The binder in this example covers a largely helical surface of a HEAT repeat domain-containing protein from unclassified Candidatus Micrarchaeota. The surface runs from the target's first helix, where valines and a leucine lie near charged side chains, across a patch of aromatic residues to a stretch bearing lysine and arginine.

The target sequence is: MKNPEVERVVKRLSALDKAVKSRSLPKVVAFLEPHEHWVVRYTALQELAEPPFNRNAVEHFKAALKDDYQRVRYAAVEALYEYRTAYAFRALDNSANAGDAHTVKAVVRIKEAGLKNWLKKIGVKEGLI

The starting binder, a 63-residue minibinder, is: MSRKEAEREYERFRRRLRIIEAHGTISDPGDGDDDDNGFTREEYEFLREVVVERLDELEKQLA

Computed backbone of the complex, before any changes:
Amino acid sequence: MKNPEVERVVKRLSALDKAVKSRSLPKVVAFLEPHEHWVVRYTALQELAEPPFNRNAVEHFKAALKDDYQRVRYAAVEALYEYRTAYAFRALDNSANAGDAHTVKAVVRIKEAGLKNWLKKIGVKEGLI
Amino acid sequence: MSRKEAEREYERFRRRLRIIEAHGTISDPGDGDDDDNGFTREEYEFLREVVVERLDELEKQLA
Repeated sequence: MKNPEVERVVKRLSALDKAVKSRSLPKVVAFLEPHEHWVVRYTALQELAEPPFNRNAVEHFKAALKDDYQRVRYAAVEALYEYRTAYAFRALDNSANAGDAHTVKAVVRIKEAGLKNWLKKIGVKEGLI
Repeated sequence: MSRKEAEREYERFRRRLRIIEAHGTISDPGDGDDDDNGFTREEYEFLREVVVERLDELEKQLA
């Protein structure tokens, strides 16, 4: 017998894909509601981190830093880091100062990985970090 | 749903599957730095089941 929760989430992800195709920020943001399954919220954040939504979604990423589910909080951290603005970095720093240990660890890891990747892209040897 | 739309959704879900498999699972919560980025076993199994279910539906439509 198929898992009914899986079936519900599949239907919600298909609806999310239609909302994404419509290019309507409010329609995609609706999938971040707390009643949605964590998979739906997680996936919606990944979509919001992509064009054309990403420049207008930063406040939604900030709100997701307080999501009840750890995987959603990690997606919010990644989205804010990819934004790479002073505003987004301040939001990450505030979350790291006030967040749980897993959120703090995620912020540190993403900052370290981003610096390492950037140095590799510009050709700096690892021994110079 | 048009064929073009189904093809786009198929590729989107294929990408999601690759991301899930690249993350892998954690063996014990909070143990290693790399393990903290993996899904729990329950998360992995559920998310994979969702993605595979949709891919199967789309494959039938695109056959």

All structures and outcomes here come from a structure prediction model, so effects on binding are presumably fair estimates, but none is measured.

The binder meets the target with two helices and the loop between them. Helix 1 faces the target's L13, S14, D17, K21 and E47. The aspartate-rich loop passes the target's R71, K105 and R109, and helix 2 lies along its V6, V9, V10 and V39. Each variant is compared with the parent sequence, meaning the best design so far, which is at first the starting binder.

The variant D35E/E43Q is less likely to bind than the parent sequence, by the model, which cannot place it reliably on the target. The binder's loop residue D35 only grazes the target's R109. E43, in helix 2, does much more: it rests against the target's W38 and Y69, hydrogen-bonds to Y69 and forms a salt bridge with R71. Glutamine has nearly the same shape but lacks the charge for that bridge. This makes E43Q the likelier cause, although neither mutation is tested alone.

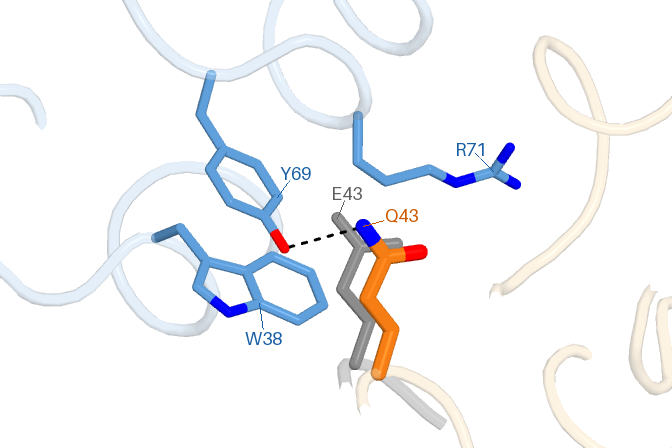
E43Q beside the target's W38, Y69 and R71, with the old side chain in gray, the new one in orange and target residues in blue. The close-ups each come from a single predicted structure, whose polar contacts are dashed; the text counts only contacts that most of the models share.

R54S, in helix 2, also lowers the predicted likelihood of binding and leaves the binder's position uncertain. The arginine lays its long stem against the target's V10 and hydrogen-bonds to S14. Serine can form hydrogen bonds too, but is probably too short to serve either purpose from here.

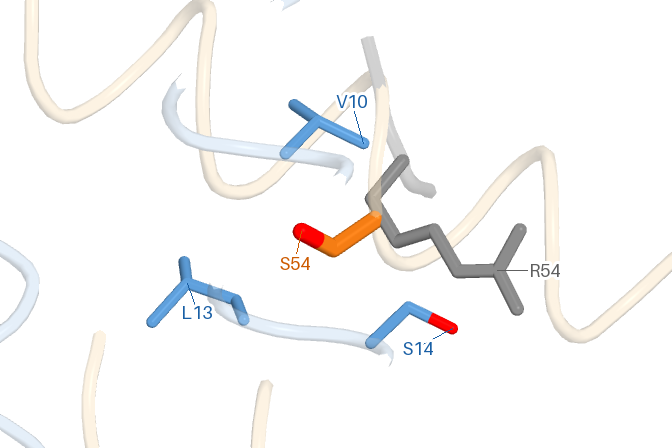
R54S with the target's V10, L13 and S14.

With D34K/F39P/F46W, the model judges binding less likely and finds no dependable arrangement of the two chains. The binder's D34 has only a marginal contact with the target's R109, but both phenylalanines are well engaged. F39, in the loop, leans on the target's Y42 and R71, while F46, in helix 2, nests among its E5, V6, V9, H37 and V39. Proline removes an aromatic ring, tryptophan may crowd a snug site, and lysine brings positive charge near an arginine. Any of these could contribute.

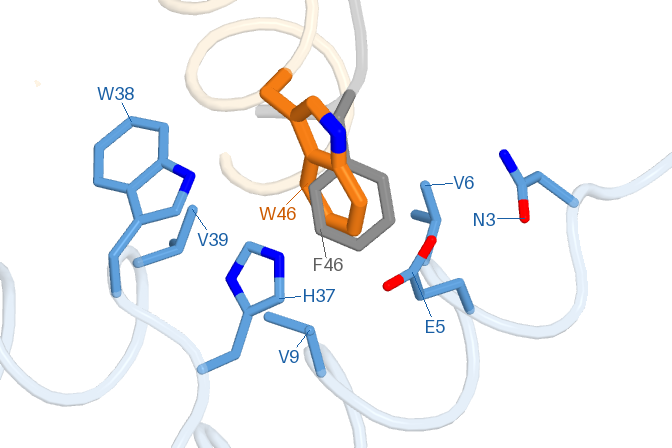
F46W among the target's E5, V6, V9, H37 and V39.

The conservative mutation E9D gives a binder that is less likely to bind, by the model, and has no well-defined placement. In helix 1, E9 hydrogen-bonds to the target's S14 and touches D17 despite their shared negative charge. Aspartate keeps that charge but is one methylene shorter, so it may retain the repulsion while falling short of the hydrogen bond.

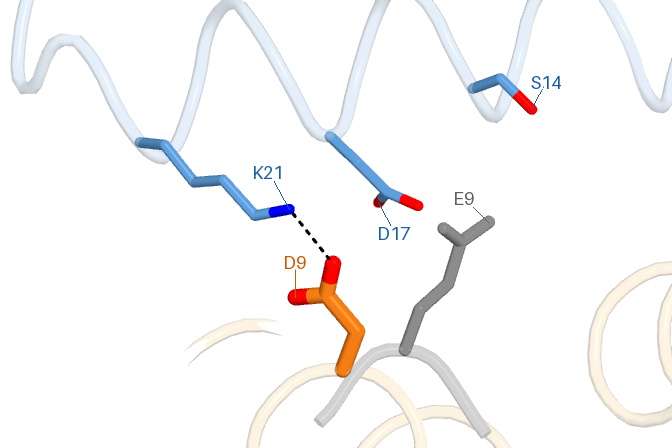
E9D near the target's S14, D17 and K21.

F13R/D34E/E53N likewise makes binding less likely in the prediction, and the complex becomes uncertain. In the parent sequence, F13 of helix 1 sits against the target's L13, and E53 of helix 2 touches the target's V10 and forms a salt bridge with K2. Arginine puts a charge beside a hydrophobic partner, and asparagine gives up both reach and charge. These seem costlier than lengthening the peripheral D34, but the effects cannot be separated.

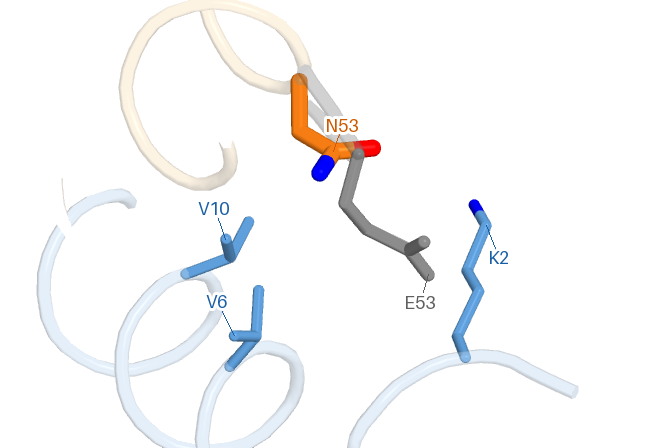
E53N with the target's K2, V6 and V10.

By the model, L47I is less likely to bind, with no trustworthy fit to the target. The binder's L47, in helix 2, touches the target's V39. Isoleucine is just as large and hydrophobic, but it branches closer to the backbone and is less favorable in a helix. Shape may therefore matter here, though the single contact does not settle the reason.

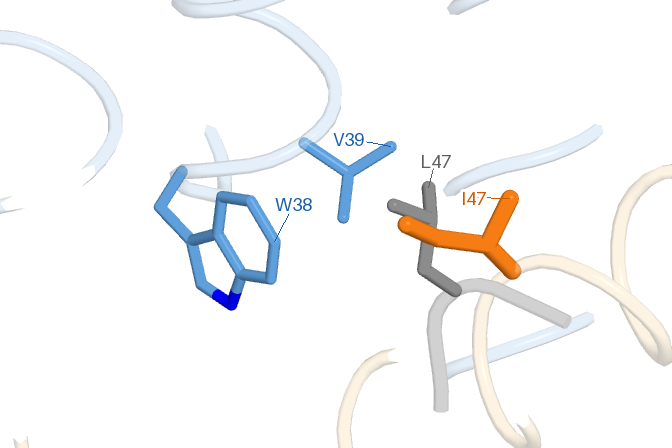
L47I next to the target's W38 and V39.

The charge reversal D36R leaves the modelled likelihood of binding about the same. The binder's D36, in the loop, lies against the target's K105 and R109 and forms a salt bridge with K105. Arginine gives up these contacts and merely brushes the target's R71. The salt bridge thus appears dispensable, perhaps because ion pairs in an exposed loop compete with water. With no gain, the parent sequence stays as it is.

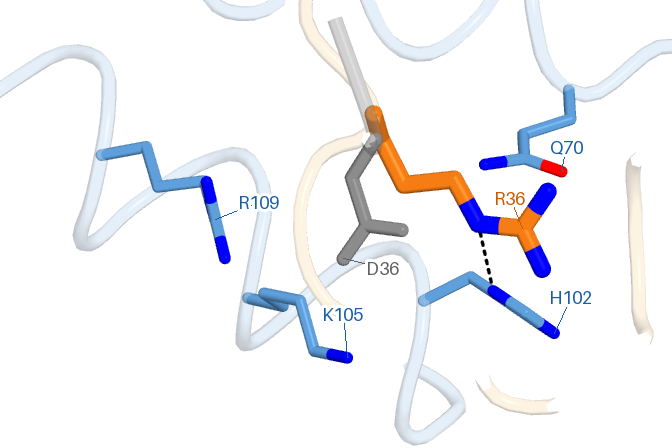
D36R with the target's Q70, H102, K105 and R109.

For G38D, binding is predicted to be less likely, and the model cannot settle on a complex. The binder's G38 hydrogen-bonds to the target's R71 through its backbone. An aspartate might seem a good partner for that arginine, but glycine permits backbone angles that other residues disfavor. A side chain here may distort the loop or simply lack room.

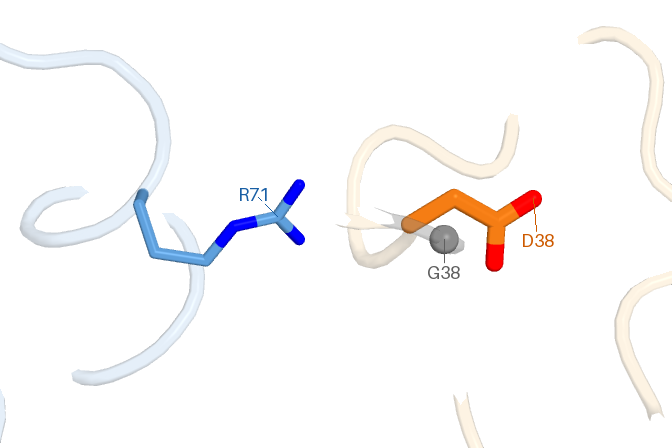
G38D beside the target's R71, with the variant laid onto the earlier design's pose.

E53I on its own is less likely to bind, by the model, and again the binder's placement is unclear. Isoleucine could in principle suit the target's V10, which the glutamate touches, but it cannot replace the salt bridge with K2. Together with the variant containing E53N, this suggests that the position benefits from a long, negatively charged side chain. The starting binder remains the parent sequence.

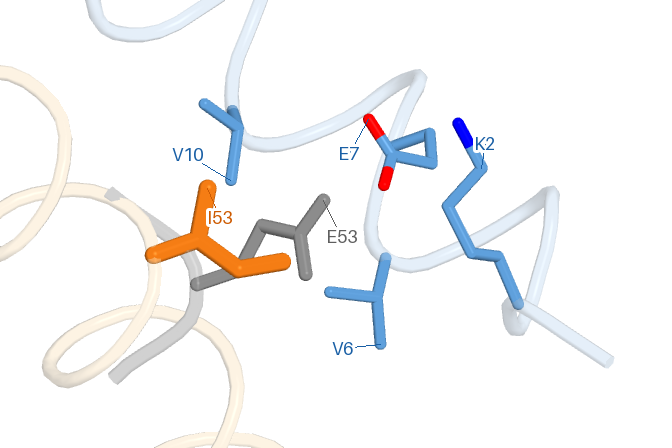
E53I with the target's K2, V6, E7 and V10.

The pair R8D/D36P is more likely to bind, by the model. In helix 1, R8 holds a positive charge close to the target's K21, and aspartate turns that repulsion into a salt bridge. Meanwhile the binder's E5 loses its own bridge to K21. In the loop, P36 gives up the ion pair with the target's K105, stays against R109 and gains contact with Y74. Proline offers a nonpolar ring and may stiffen the loop. Either mutation could account for the gain, and both enter the parent sequence.

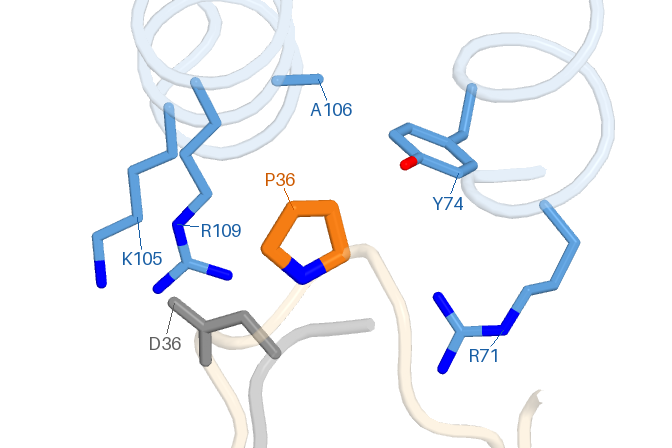
D36P with the target's R71, Y74, K105, A106 and R109.

Adding E5D/I19T/D35A raises the predicted likelihood of binding again. In helix 1, the binder's E5 now only skims the target's K21, whereas D5 forms a salt bridge with it. T19, like the isoleucine it replaces, hardly reaches the target's Q46. In the loop, D35 has faint contacts with the target's R71 and R109, and A35 has no consistent partner. The binder's E9 also loses some close contact with the target's S14. The new salt bridge is the most visible explanation, but it is not isolated, and all three mutations are carried forward.

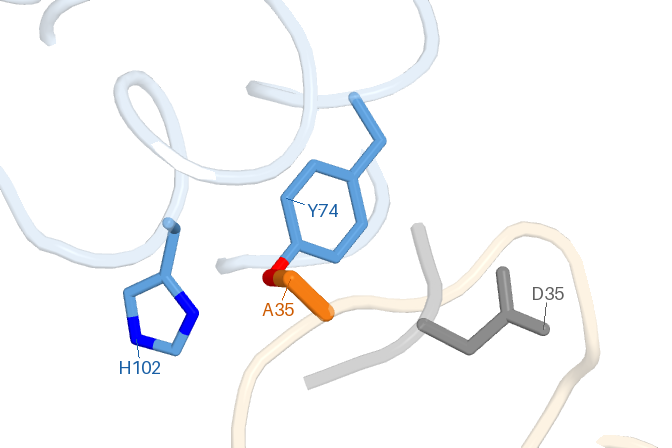
D35A near the target's Y74 and H102, with the old binder laid onto the new pose.

The single mutation D8W makes the binder more likely to bind, by the model. It trades a salt bridge with the target's K21 for a broad ring lying against both D17 and K21. Charged side chains have nonpolar stems that an aromatic ring can cover, and with the binder's D5 already paired with K21, another acid may add little. Elsewhere, the binder's E9 regains close contact with the target's S14, and P36 reaches the target's A106. W8 joins the parent sequence.

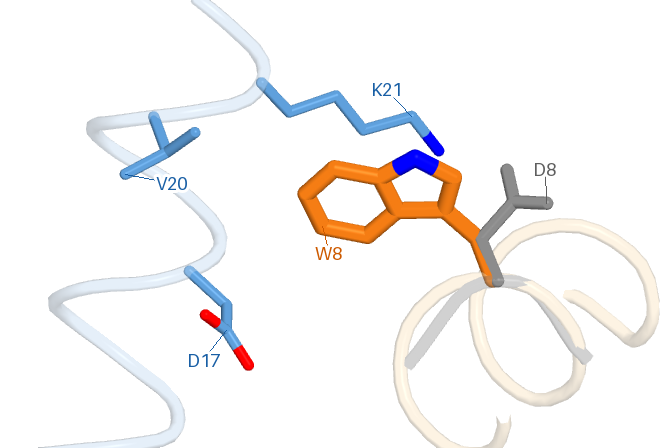
D8W with the target's D17, V20 and K21.

D33P makes no real difference to how likely the model considers binding. The binder's D33 forms a salt bridge with the target's K105 and R109 in the starting design, but by now it only grazes them. Proline has no lasting contact there, and P36 loses its touch on the target's A106. This part of the loop seems to contribute little, and the mutation is not kept.

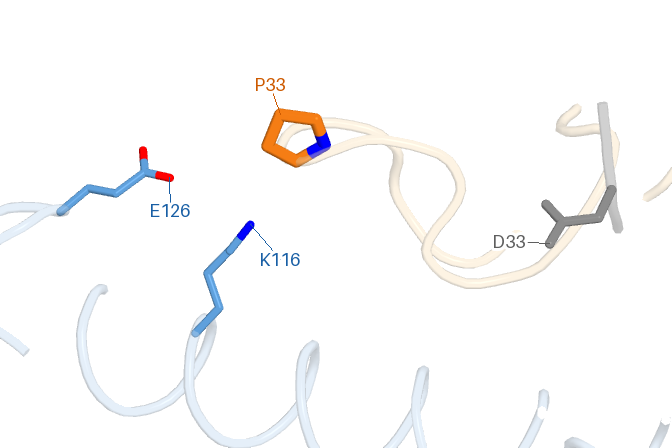
D33P and the target's K116 and E126, with the old binder laid onto the new pose.

E9R/F13Y/E53R comes out less likely to bind in the model. Several new contacts look attractive: R9 forms salt bridges with the target's D17 and E47, Y13 hydrogen-bonds to D17, and R53 pairs with the target's E7. The binder's V50 and R54 also gain contact with the target's L13. However, position 9 loses its hydrogen bond to S14, position 13 leaves L13, and R53 sets a positive charge beside the target's K2. The binder's W8 loses D17 and K21, and its R12 loses the bridge to D17. The new interactions seem to displace established ones, though no single mutation can be blamed from this variant.

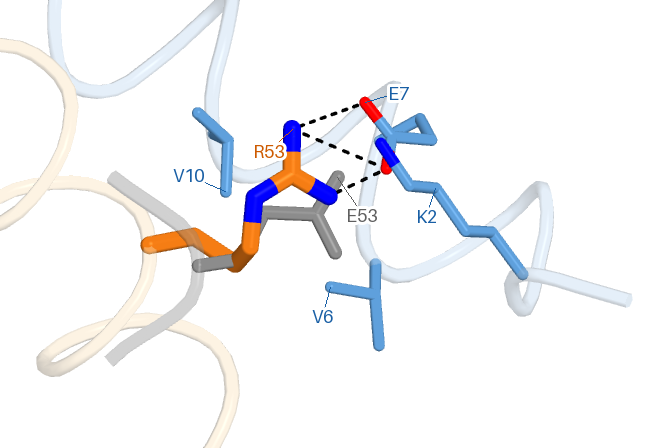
E53R with the target's K2, V6, E7 and V10.

Taken alone, F13Y also reduces the predicted chance of binding. The ring still rests on the target's L13, and the binder's L47 gains contact with the target's Y42. Yet the binder's E9 loses its hold on S14, and R12 again loses its salt bridge with D17. The added hydroxyl probably disturbs the neighboring polar contacts, so the parent sequence keeps phenylalanine.

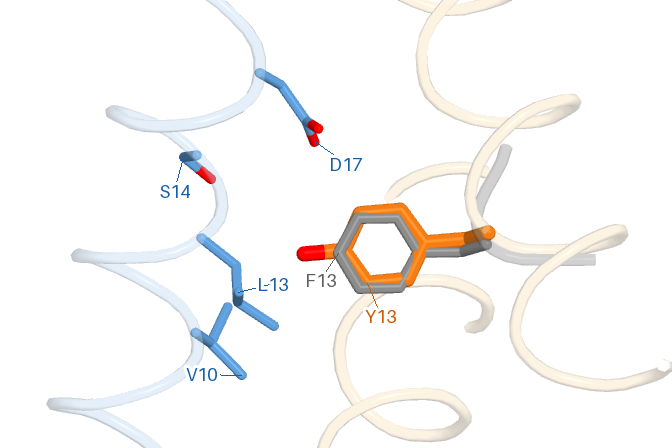
F13Y with the target's V10, L13, S14 and D17.

The variant D5E/E9A/F46H is far less likely to bind, by the model, which no longer places it with any certainty. D5E restores the glutamate that earlier only skimmed the target's K21, and E9A removes the group that hydrogen-bonds to the target's S14. F46H puts a smaller, more polar ring among the target's V6, V9 and V39. Three separate contacts are put at risk together, and their shares of the loss are unknown.

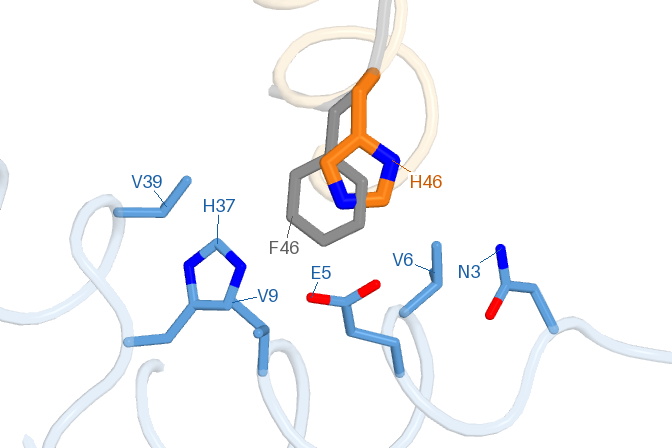
F46H among the target's E5, V6, V9, H37 and V39, with the variant laid onto the earlier design's pose.

The best design overall is the parent sequence established by D8W, which differs from the start by E5D/R8W/I19T/D35A/D36P. By the model, it is far more likely to bind than the starting binder, and its interface is predicted with confidence.

Its sequence is: MSRKDAEWEYERFRRRLRTIEAHGTISDPGDGDDAPNGFTREEYEFLREVVVERLDELEKQLA

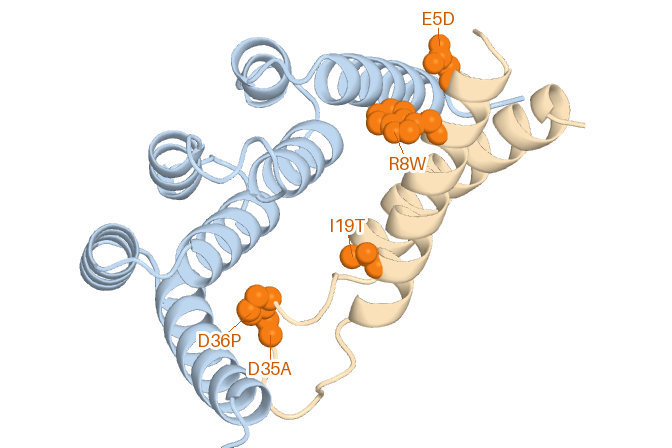
The final complex, with the target in pale blue, the binder in pale orange and the side chains that differ from the start as orange spheres.

Against this target, the predictions favor a hydrophobic center, with the binder's F46, L47 and V50 covering the target's V6, V9, V10 and V39, and its F13 on the target's L13. Long charged side chains border it: the binder's E9 and R54 reach the target's S14, its R12 and R16 pair with D17 and E47, and its E53 pairs with K2. The target's R71 is held by the binder's G38 backbone, F39 ring and E43 carboxylate. Some of these, including V50, R12 and R16, are never varied, so their importance is inferred from contacts alone.

Beside the target's K21, the model prefers tryptophan at binder position 8, and the best design pairs it with aspartate at 5. Proline at 36 fits against the target's Y74, A106 and I110, while the loop's charges at 33 and 36 appear expendable. The predictions argue against shortening the side chain at 9 or 54, replacing the glutamate at 53, adding a side chain at 38 or a hydroxyl at 13, and moving the branch at 47. With less certainty, because those mutations come only in combinations, they also argue against neutralizing E43 or exchanging F39 or F46.